Designing a small binder for ApaG

The binder covers the face of a beta sheet on the bacterial protein ApaG, along with a short helix and loops at its edge. It is an 86-residue minibinder that meets this surface mainly with its own strands. All the complexes here are modeled, so both the structures and the binding outcomes are predictions rather than measurements.

Target sequence: METFFSTTETFTKTTNGVKVSVVAHYIDEQSDPEDEVYVFAYTITIENQTDDVIQLLNRHWIVFSGEEQCADVKGEGVVGEQPVLVPGEAYRYTSGTSIHDPVGVMHGSYTFQSENNDFFDVEIPRFELVCTKIPEMLLN

Starting binder: LPDELFFLVILRDKDGQFVFFSDTVELDDKKRIPIDISDVANLTVFFPDEDEIYVFSLDDFDPNEPAYLEIYYTEDGVELSIVDDQ

Structure prediction before any mutation:
């Protein structure tokens, strides 16, 4: 029996009035399971639901390949930008990662600064990286 | 029609390392992204809102010539190609 695995799930969390949503996609065309290379794209939407102007300054990503942490990345901005979000504004970007197992997990945080010079962290919801070519029984 | 499309370029270099680059292309506009064929093994362009993927082999291109990924967004959809320096 061939099990079809192609559901796109949105992972969402709101921290201090900042809503972060994530959708991940397996990129079969860049993956090579025989060489243990599994490529994923993820699209992030960040919505400022506060009454303040805020700016994204830094990102922190933790990546798991299977059960093993394979990356801990800290950097300035996202995709070369430090977006400023007025109240009600959303910012969206897409990026990617590769792991060595057909399943993994990403989670992390963004650091924002308010117009009042307060710094605060915003949680990125934990989301799974799942190769859509894995038989359903292996996902147990 | 959306005024612009989001896309992700996935480059794999000849050492097997990945580079991810994202941008947008506006309706009736063209985006040109330089590609170092001497360093790149293959590339893929992903449009997340459209769930569309385009794959490019660079085997037929001269690694000593400049090349570009061109993305052209029109009312009829997207046109993607690898072009030599004009």
């Amino acid at each position: 029996m061939e099990t079809f695995f192609s559901t796109t799930e949105t992972f969402t969390k709101t921290t201090n009035g900042v809503k972060v949503s994530v959708v991940a996609h397996y990129i079969d065309e860049q993956s090579d399971p025989e060489d243990e290379v599994y490529v994923f794209a993820y699209t992030i939407t960040i919505e400022n639901q506060t009454d303040d102007v805020i700016q994204l300054l830094n990102r922190h990503w933790i990546v798991f390949s299977g059960e093993e942490q394979c990356a801990d990345v800290k950097g300035e901005g996202v995709v070369g930008e430090q977006p400023v979000l007025v109240p009600g504004e959303a910012y969206r970007y897409t990026s990617g990662t590769s792991i060595h197992d057909p399943v993994g997990v990403m989670h992390g945080s963004y650091t924002f600064q308010s117009e009042n010079n307060d710094f605060f962290d915003v949680e990125i919801p934990r989301f799974e990286l799942v190769c859509t070519k894995i038989p359903e029984m292996l996902l147990n | 029609l959306p005024d612009e499309l989001f896309f992700l370029v996935i480059l794999r270099d000849k050492d097997g390392q990945f580079v991810f680059f994202s941008d947008t292309v506006e309706l009736d506009d063209k985006k040109r992204i330089p590609i170092d064929i001497s360093d790149v093994a293959n590339l893929t362009v992903f449009f997340p809102d459209e769930d569309e993927i385009y794959v490019f082999s660079l085997d037929d291109f001269d690694p000593n010539e400049p090349a570009y990924l061109e993305i052209y967004y029109t009312e009829d959809g997207v046109e993607l190609s690898i072009v030599d320096d004009q």

Each step edits the best design so far and is compared with it. Residues belong to the binder unless marked as the target's.

1. What do F6->I and S22->Q, on the first and second strands, do to the starting design? Prediction: They are expected to help, and both are carried forward. I6 only grazes the target's R92, which F6 lay against. Q22 keeps serine's hydrogen bond to the backbone of target T94 and also reaches target V79 and Y93. That longer reach may explain the gain, though neither edit is tested alone.

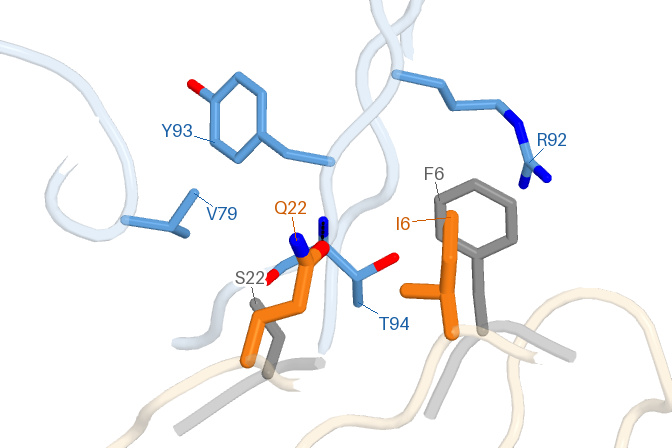
S22->Q and F6->I near target V79, R92, Y93 and T94, with old side chains gray, new ones orange and target residues blue. Dashes in these pictures mark polar contacts in a single prediction; the text follows the consensus of the predictions, so the two can differ.

2. How does the design fare with I6->W and F18->Y? Prediction: This pair is expected to hurt and is dropped. W6 settles against target R92 and Y93. Y18, on the second strand, keeps phenylalanine's contacts with target Q30, V37, V39 and S98 and adds a hydrogen bond to that glutamine's backbone. These added contacts do not explain the loss.

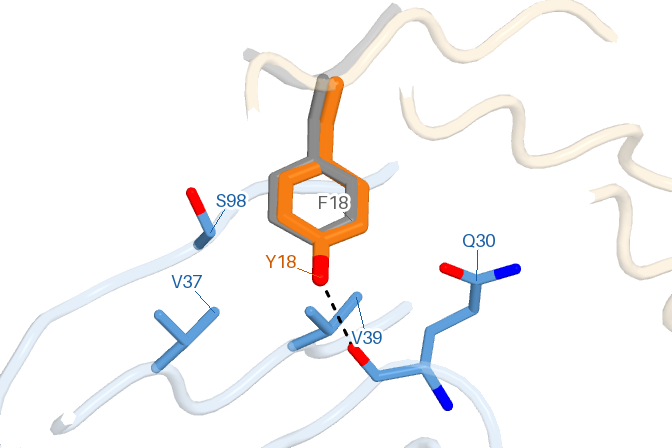
F18->Y beside target Q30, V37, V39 and S98.

3. What follows from I10->V, L43->V and I53->M? Prediction: Together they should hurt, so none is kept. The shorter V10 retains its backbone hydrogen bond to target Q30 but no longer reaches target I27, which F46 also loses. M53 leaves target E29 for that isoleucine, while position 43 remains marginal. Looser packing around target I27 is a plausible cause.

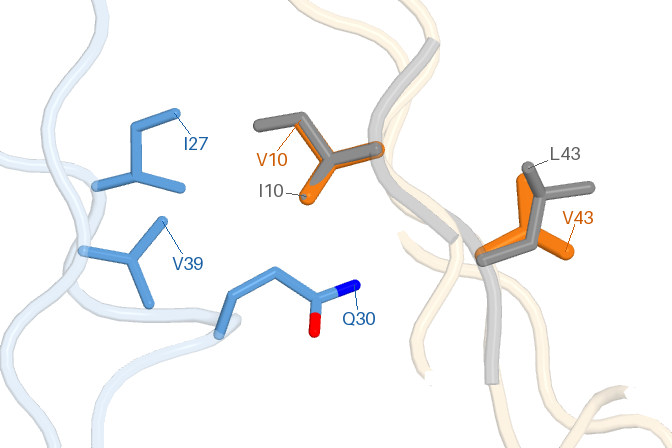
I10->V and L43->V with target I27, Q30 and V39.

4. What about L8->G, F20->L and N42->Q? Prediction: They are expected to hurt greatly and are discarded. No reliable bound arrangement emerges, so only the old contacts offer clues. L8 lay on target A41, T94 and S95, F20 covered target V39, G96 and T97, and N42 hydrogen-bonded to target Q30. Removing one hydrophobic side chain and shrinking another probably hollows out the interface, and glycine may also loosen the first strand.

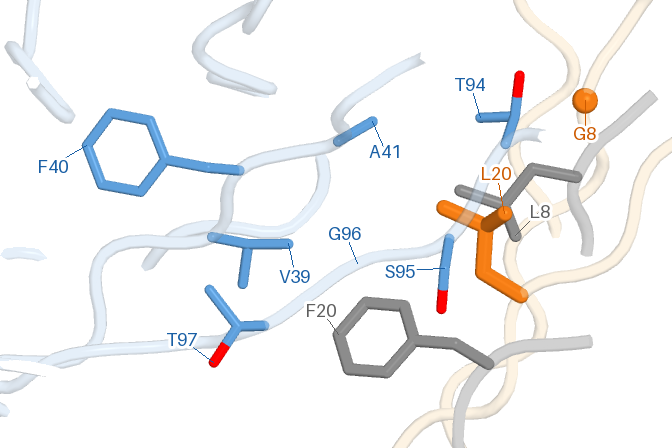
F20->L and L8->G over target V39, A41 and T94 to T97.

5. Where do I10->L and Q22->M leave the design? Prediction: Little change is expected, and the best design so far stands. L10 makes the same contacts as isoleucine. M22 gives up the hydrogen bond to target T94 but rests against it, and against target V79 and Y93. Elsewhere, P48 gains target T43 and F18 loses target Q30. A flexible nonpolar side chain seems able to stand in for glutamine.

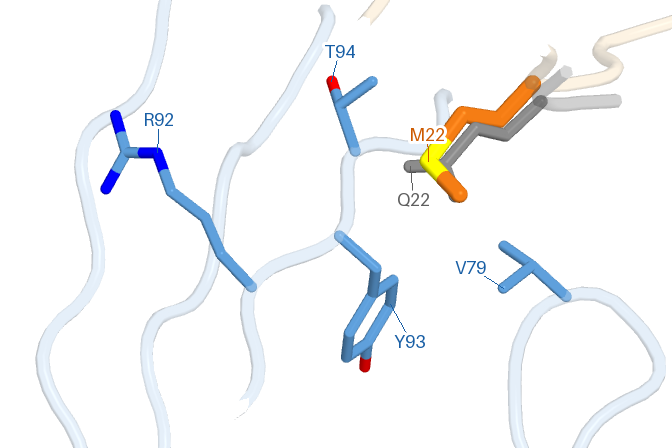
Q22->M beside target V79, R92, Y93 and T94.

6. What is the effect of F20->L with L43->M? Prediction: The pair should hurt badly and is set aside. The binder's placement again becomes uncertain. L43, on the fourth strand, hardly met the target, so suspicion falls on F20->L, shared with step 4. A flat ring probably covers the surface at target G96, which has no side chain, better than branched leucine does.

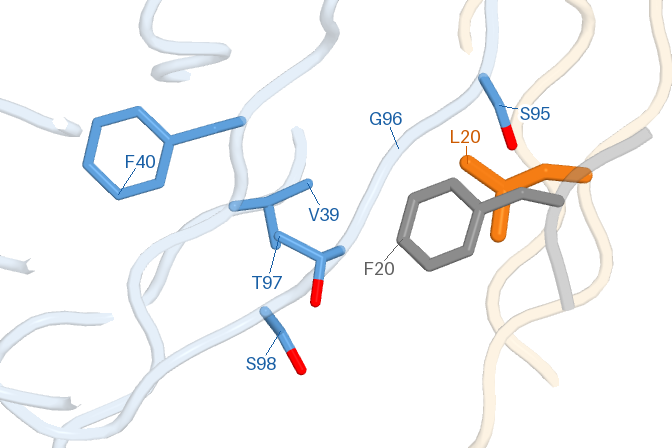
F20->L over target V39, F40 and S95 to S98.

7. How do I10->V, R12->Y and Q22->V turn out? Prediction: They are expected to hurt severely, and none goes forward. The model offers no dependable complex. R12, on the first strand, only brushed target Q30 and V37. The valines shorten side chains that reached target I27 and Y93, which could matter, but the edits cannot be separated.

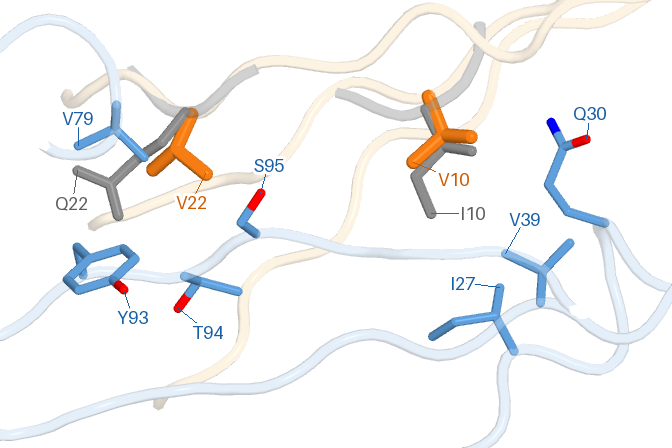
Q22->V and I10->V laid onto the earlier design's pose, near target I27, Q30, V79, Y93 and T94.

8. What happens with L43->V and I53->T? Prediction: They should make no real difference and are not adopted. V43 stays on the fringe of target Q30, and T53, on the fifth strand, touches target E29 as isoleucine did. Since L43->V is tolerated here, the loss in step 3 more likely comes from I10->V or I53->M.

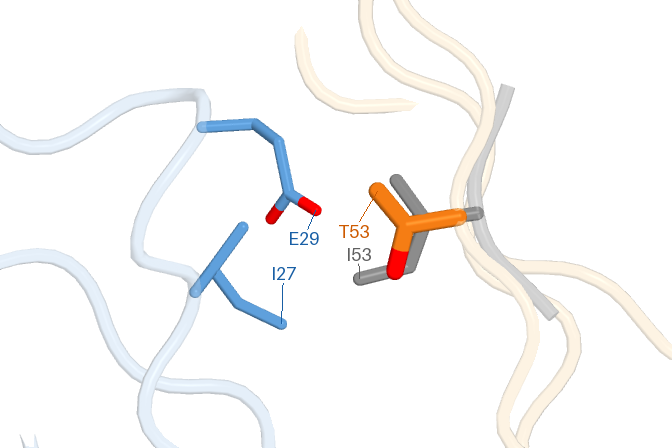
I53->T next to target I27 and E29.

9. What comes of T44->G, D51->E and I53->T? Prediction: The combination is expected to help and becomes the best design so far. G44, on the fourth strand, surrenders threonine's hydrogen bond and packing with target Q30, and F18 also loses touch with that residue. On the fifth strand, the longer E51 lies against target H25, which aspartate scarcely reached, and T53 now hydrogen-bonds to target E29. Since I53->T brought no gain in step 8, the benefit probably involves one or both of its new partners.

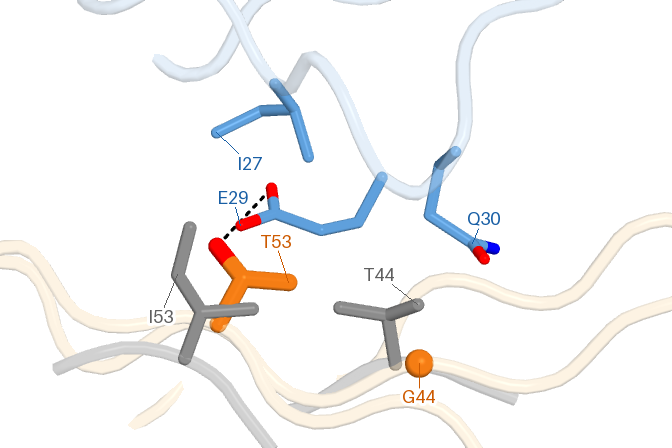
I53->T and T44->G with target I27, E29 and Q30.

10. How do P2->L, I6->Q and L43->M compare? Prediction: The expected effect is about neutral, so they are left behind. Position 2, in a loop, has no lasting target contact either way, and position 43 stays peripheral. Q6 hydrogen-bonds to target R92 and T94 and touches target Y93. F46 gains target T94 as P48 loses it, and the bond from T53 to target E29 disappears, so gains and losses may cancel. Tolerance of M43 strengthens the case against F20->L in step 6.

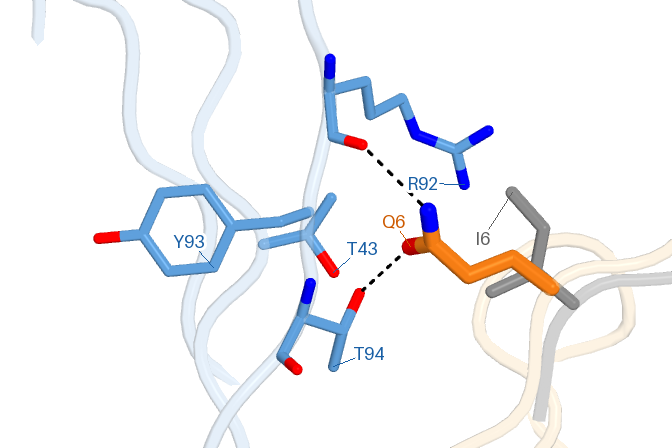
I6->Q near target T43, R92, Y93 and T94.

11. What do Q22->F and the loop edit P48->K bring? Prediction: They are expected to hurt a great deal and are dropped. F22 trades the hydrogen bond to target T94 for packing on target V79, Y93 and T94. K48 moves from target T94 to T43, and T53 touches target I27 but loses its bond to target E29. M22 made similar contacts harmlessly, so the rigid ring or the loss of loop-stiffening proline may be responsible.

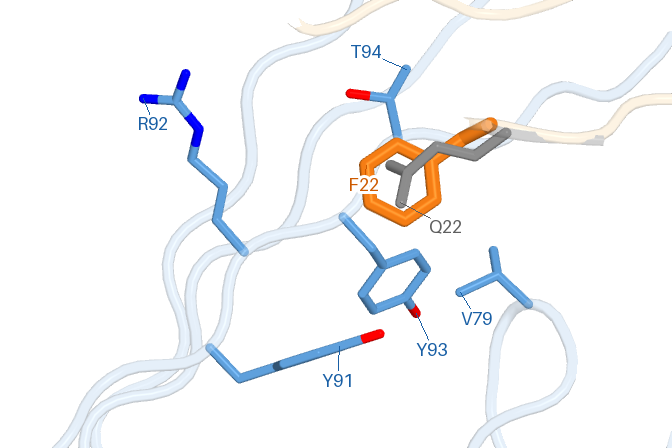
Q22->F beside target V79 and Y91 to T94.

12. What results from R12->K and F46->E? Prediction: These should hurt substantially, and neither is kept. K12 loses only glancing contacts with target D35 and V37. On the fourth strand, F46 lay across target H25, I27 and A41, whereas E46 hydrogen-bonds to the histidine and abandons the alanine. I10 loses target I27 and its bond to target Q30, and E51 leaves target H25. A charge on this largely nonpolar patch probably unsettles the neighboring contacts.

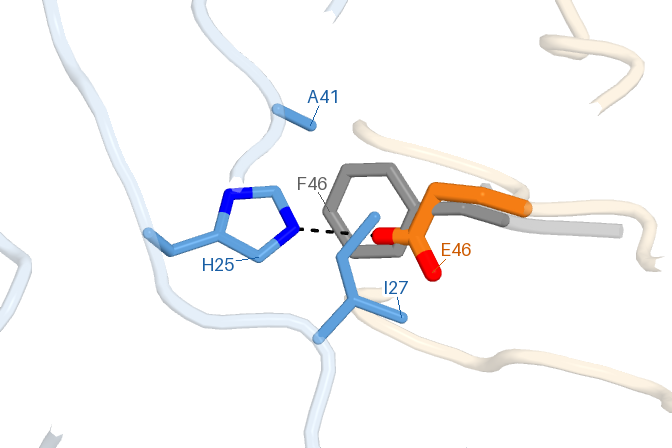
F46->E against target H25, I27 and A41.

13. And F46->L with E51->L? Prediction: The edits are expected to hurt and are not retained. L51 still meets target H25, but L46 holds only target I27. I10 suffers the same losses as in step 12, and T53 loses its bond to target E29. Leucine is nonpolar, so the ring's breadth also appears to matter.

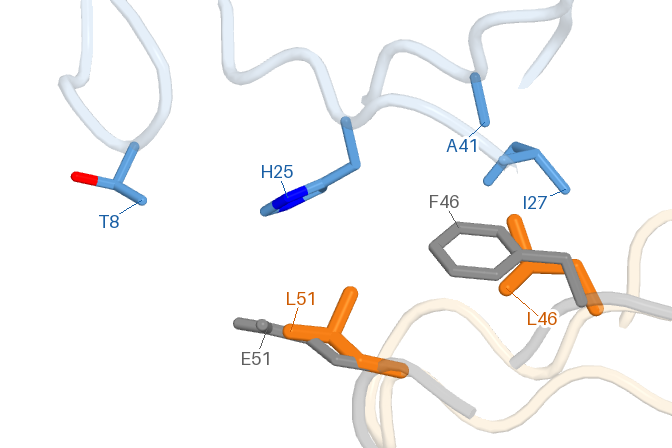
F46->L and E51->L near target H25, I27 and A41.

14. What is the outcome of F18->Y and F20->Y? Prediction: The tyrosines should hurt, so both phenylalanines stay. Y18 keeps its packing and again bonds to the backbone of target Q30. Y20 bonds to the backbone of target T97 and S98 but loses target V39. Burying a hydroxyl means stripping away its water, a cost these bonds may not repay.

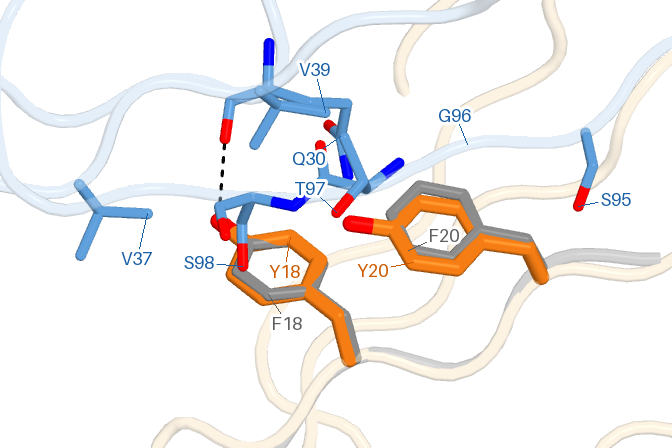
F20->Y and F18->Y with target Q30, V37, V39 and S95 to S98.

15. How does the design respond to L8->S, I10->L and P48->Y? Prediction: They are expected to hurt heavily and are discarded. The binder has no trustworthy modeled position. L10 was tolerated in step 5, which points toward the small, polar S8 replacing leucine over target T94 and S95, or the bulky Y48 replacing proline beside target T94.

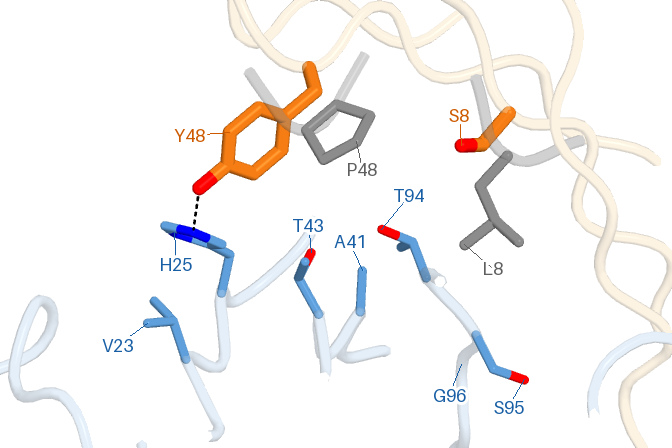
P48->Y and L8->S near target A41, T43, T94 and S95.

16. What do I6->F, R12->W and P48->L do? Prediction: This set should hurt sharply and is dropped. No convincing complex is modeled. I6 and R12 had only slight contacts, and F6 was compatible with the starting interface. Crowding by W12, or losing proline's fit against target T94, is therefore the likelier cause.

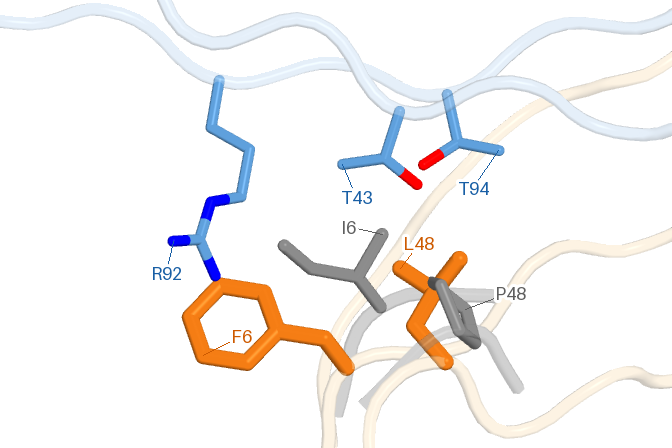
P48->L and I6->F beside target T43, R92 and T94.

17. What happens with F20->Y and P48->S? Prediction: They are expected to hurt, and the best design so far is unchanged. Y20 again exchanges target V39 for backbone bonds to target T97 and S98. S48 stays against target T94 and hydrogen-bonds to it, while F46 also reaches it. The drop is milder than with larger replacements at 48, hinting at limited room, though the accompanying edits differ.

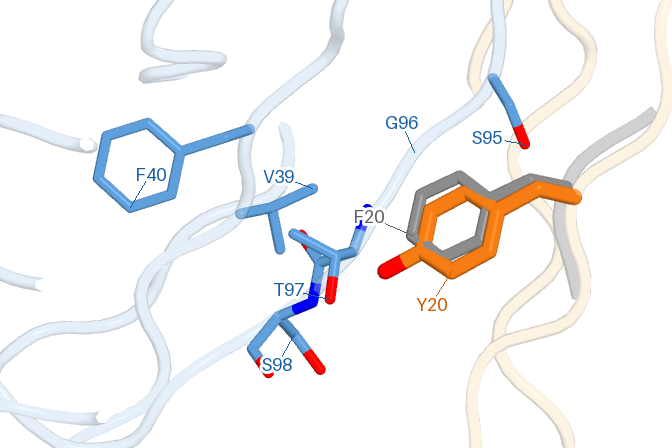
F20->Y over target V39, F40 and S95 to S98.

The best design overall comes from step 9 and carries F6->I, S22->Q, T44->G, D51->E and I53->T. It is predicted to bind far better than the start, with a confidently modeled interface.

Final binder: LPDELIFLVILRDKDGQFVFFQDTVELDDKKRIPIDISDVANLGVFFPDEEETYVFSLDDFDPNEPAYLEIYYTEDGVELSIVDDQ

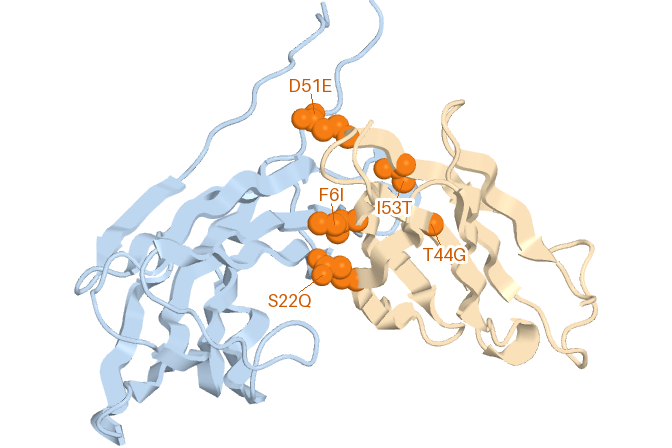
The whole final complex, with the target pale blue, the binder pale orange and side chains that differ from the start as orange spheres.

The predictions favor a hydrophobic center on this target: L8 over target T94 and S95, isoleucine or leucine at 10 reaching target I27, and phenylalanines at 18, 20 and 46. F18 covers target V37, V39 and S98, F20 covers target V39, G96 and T97, and F46 spans target H25, I27 and A41. At the edges they favor a long, flexible side chain at 22 beside target Y93, proline at 48 against target T94, E51 on target H25 and T53 at target E29. V55 also rests on target E29 and D49 forms a salt bridge with target R92, though neither is varied.

Although the edits always come in groups, the predictions argue against shrinking the central side chains, adding hydroxyls at 18 or 20, placing a charge at 46, or putting bulky residues at 48. Extra hydrogen bonds alone are no reliable sign of better predicted binding on this surface.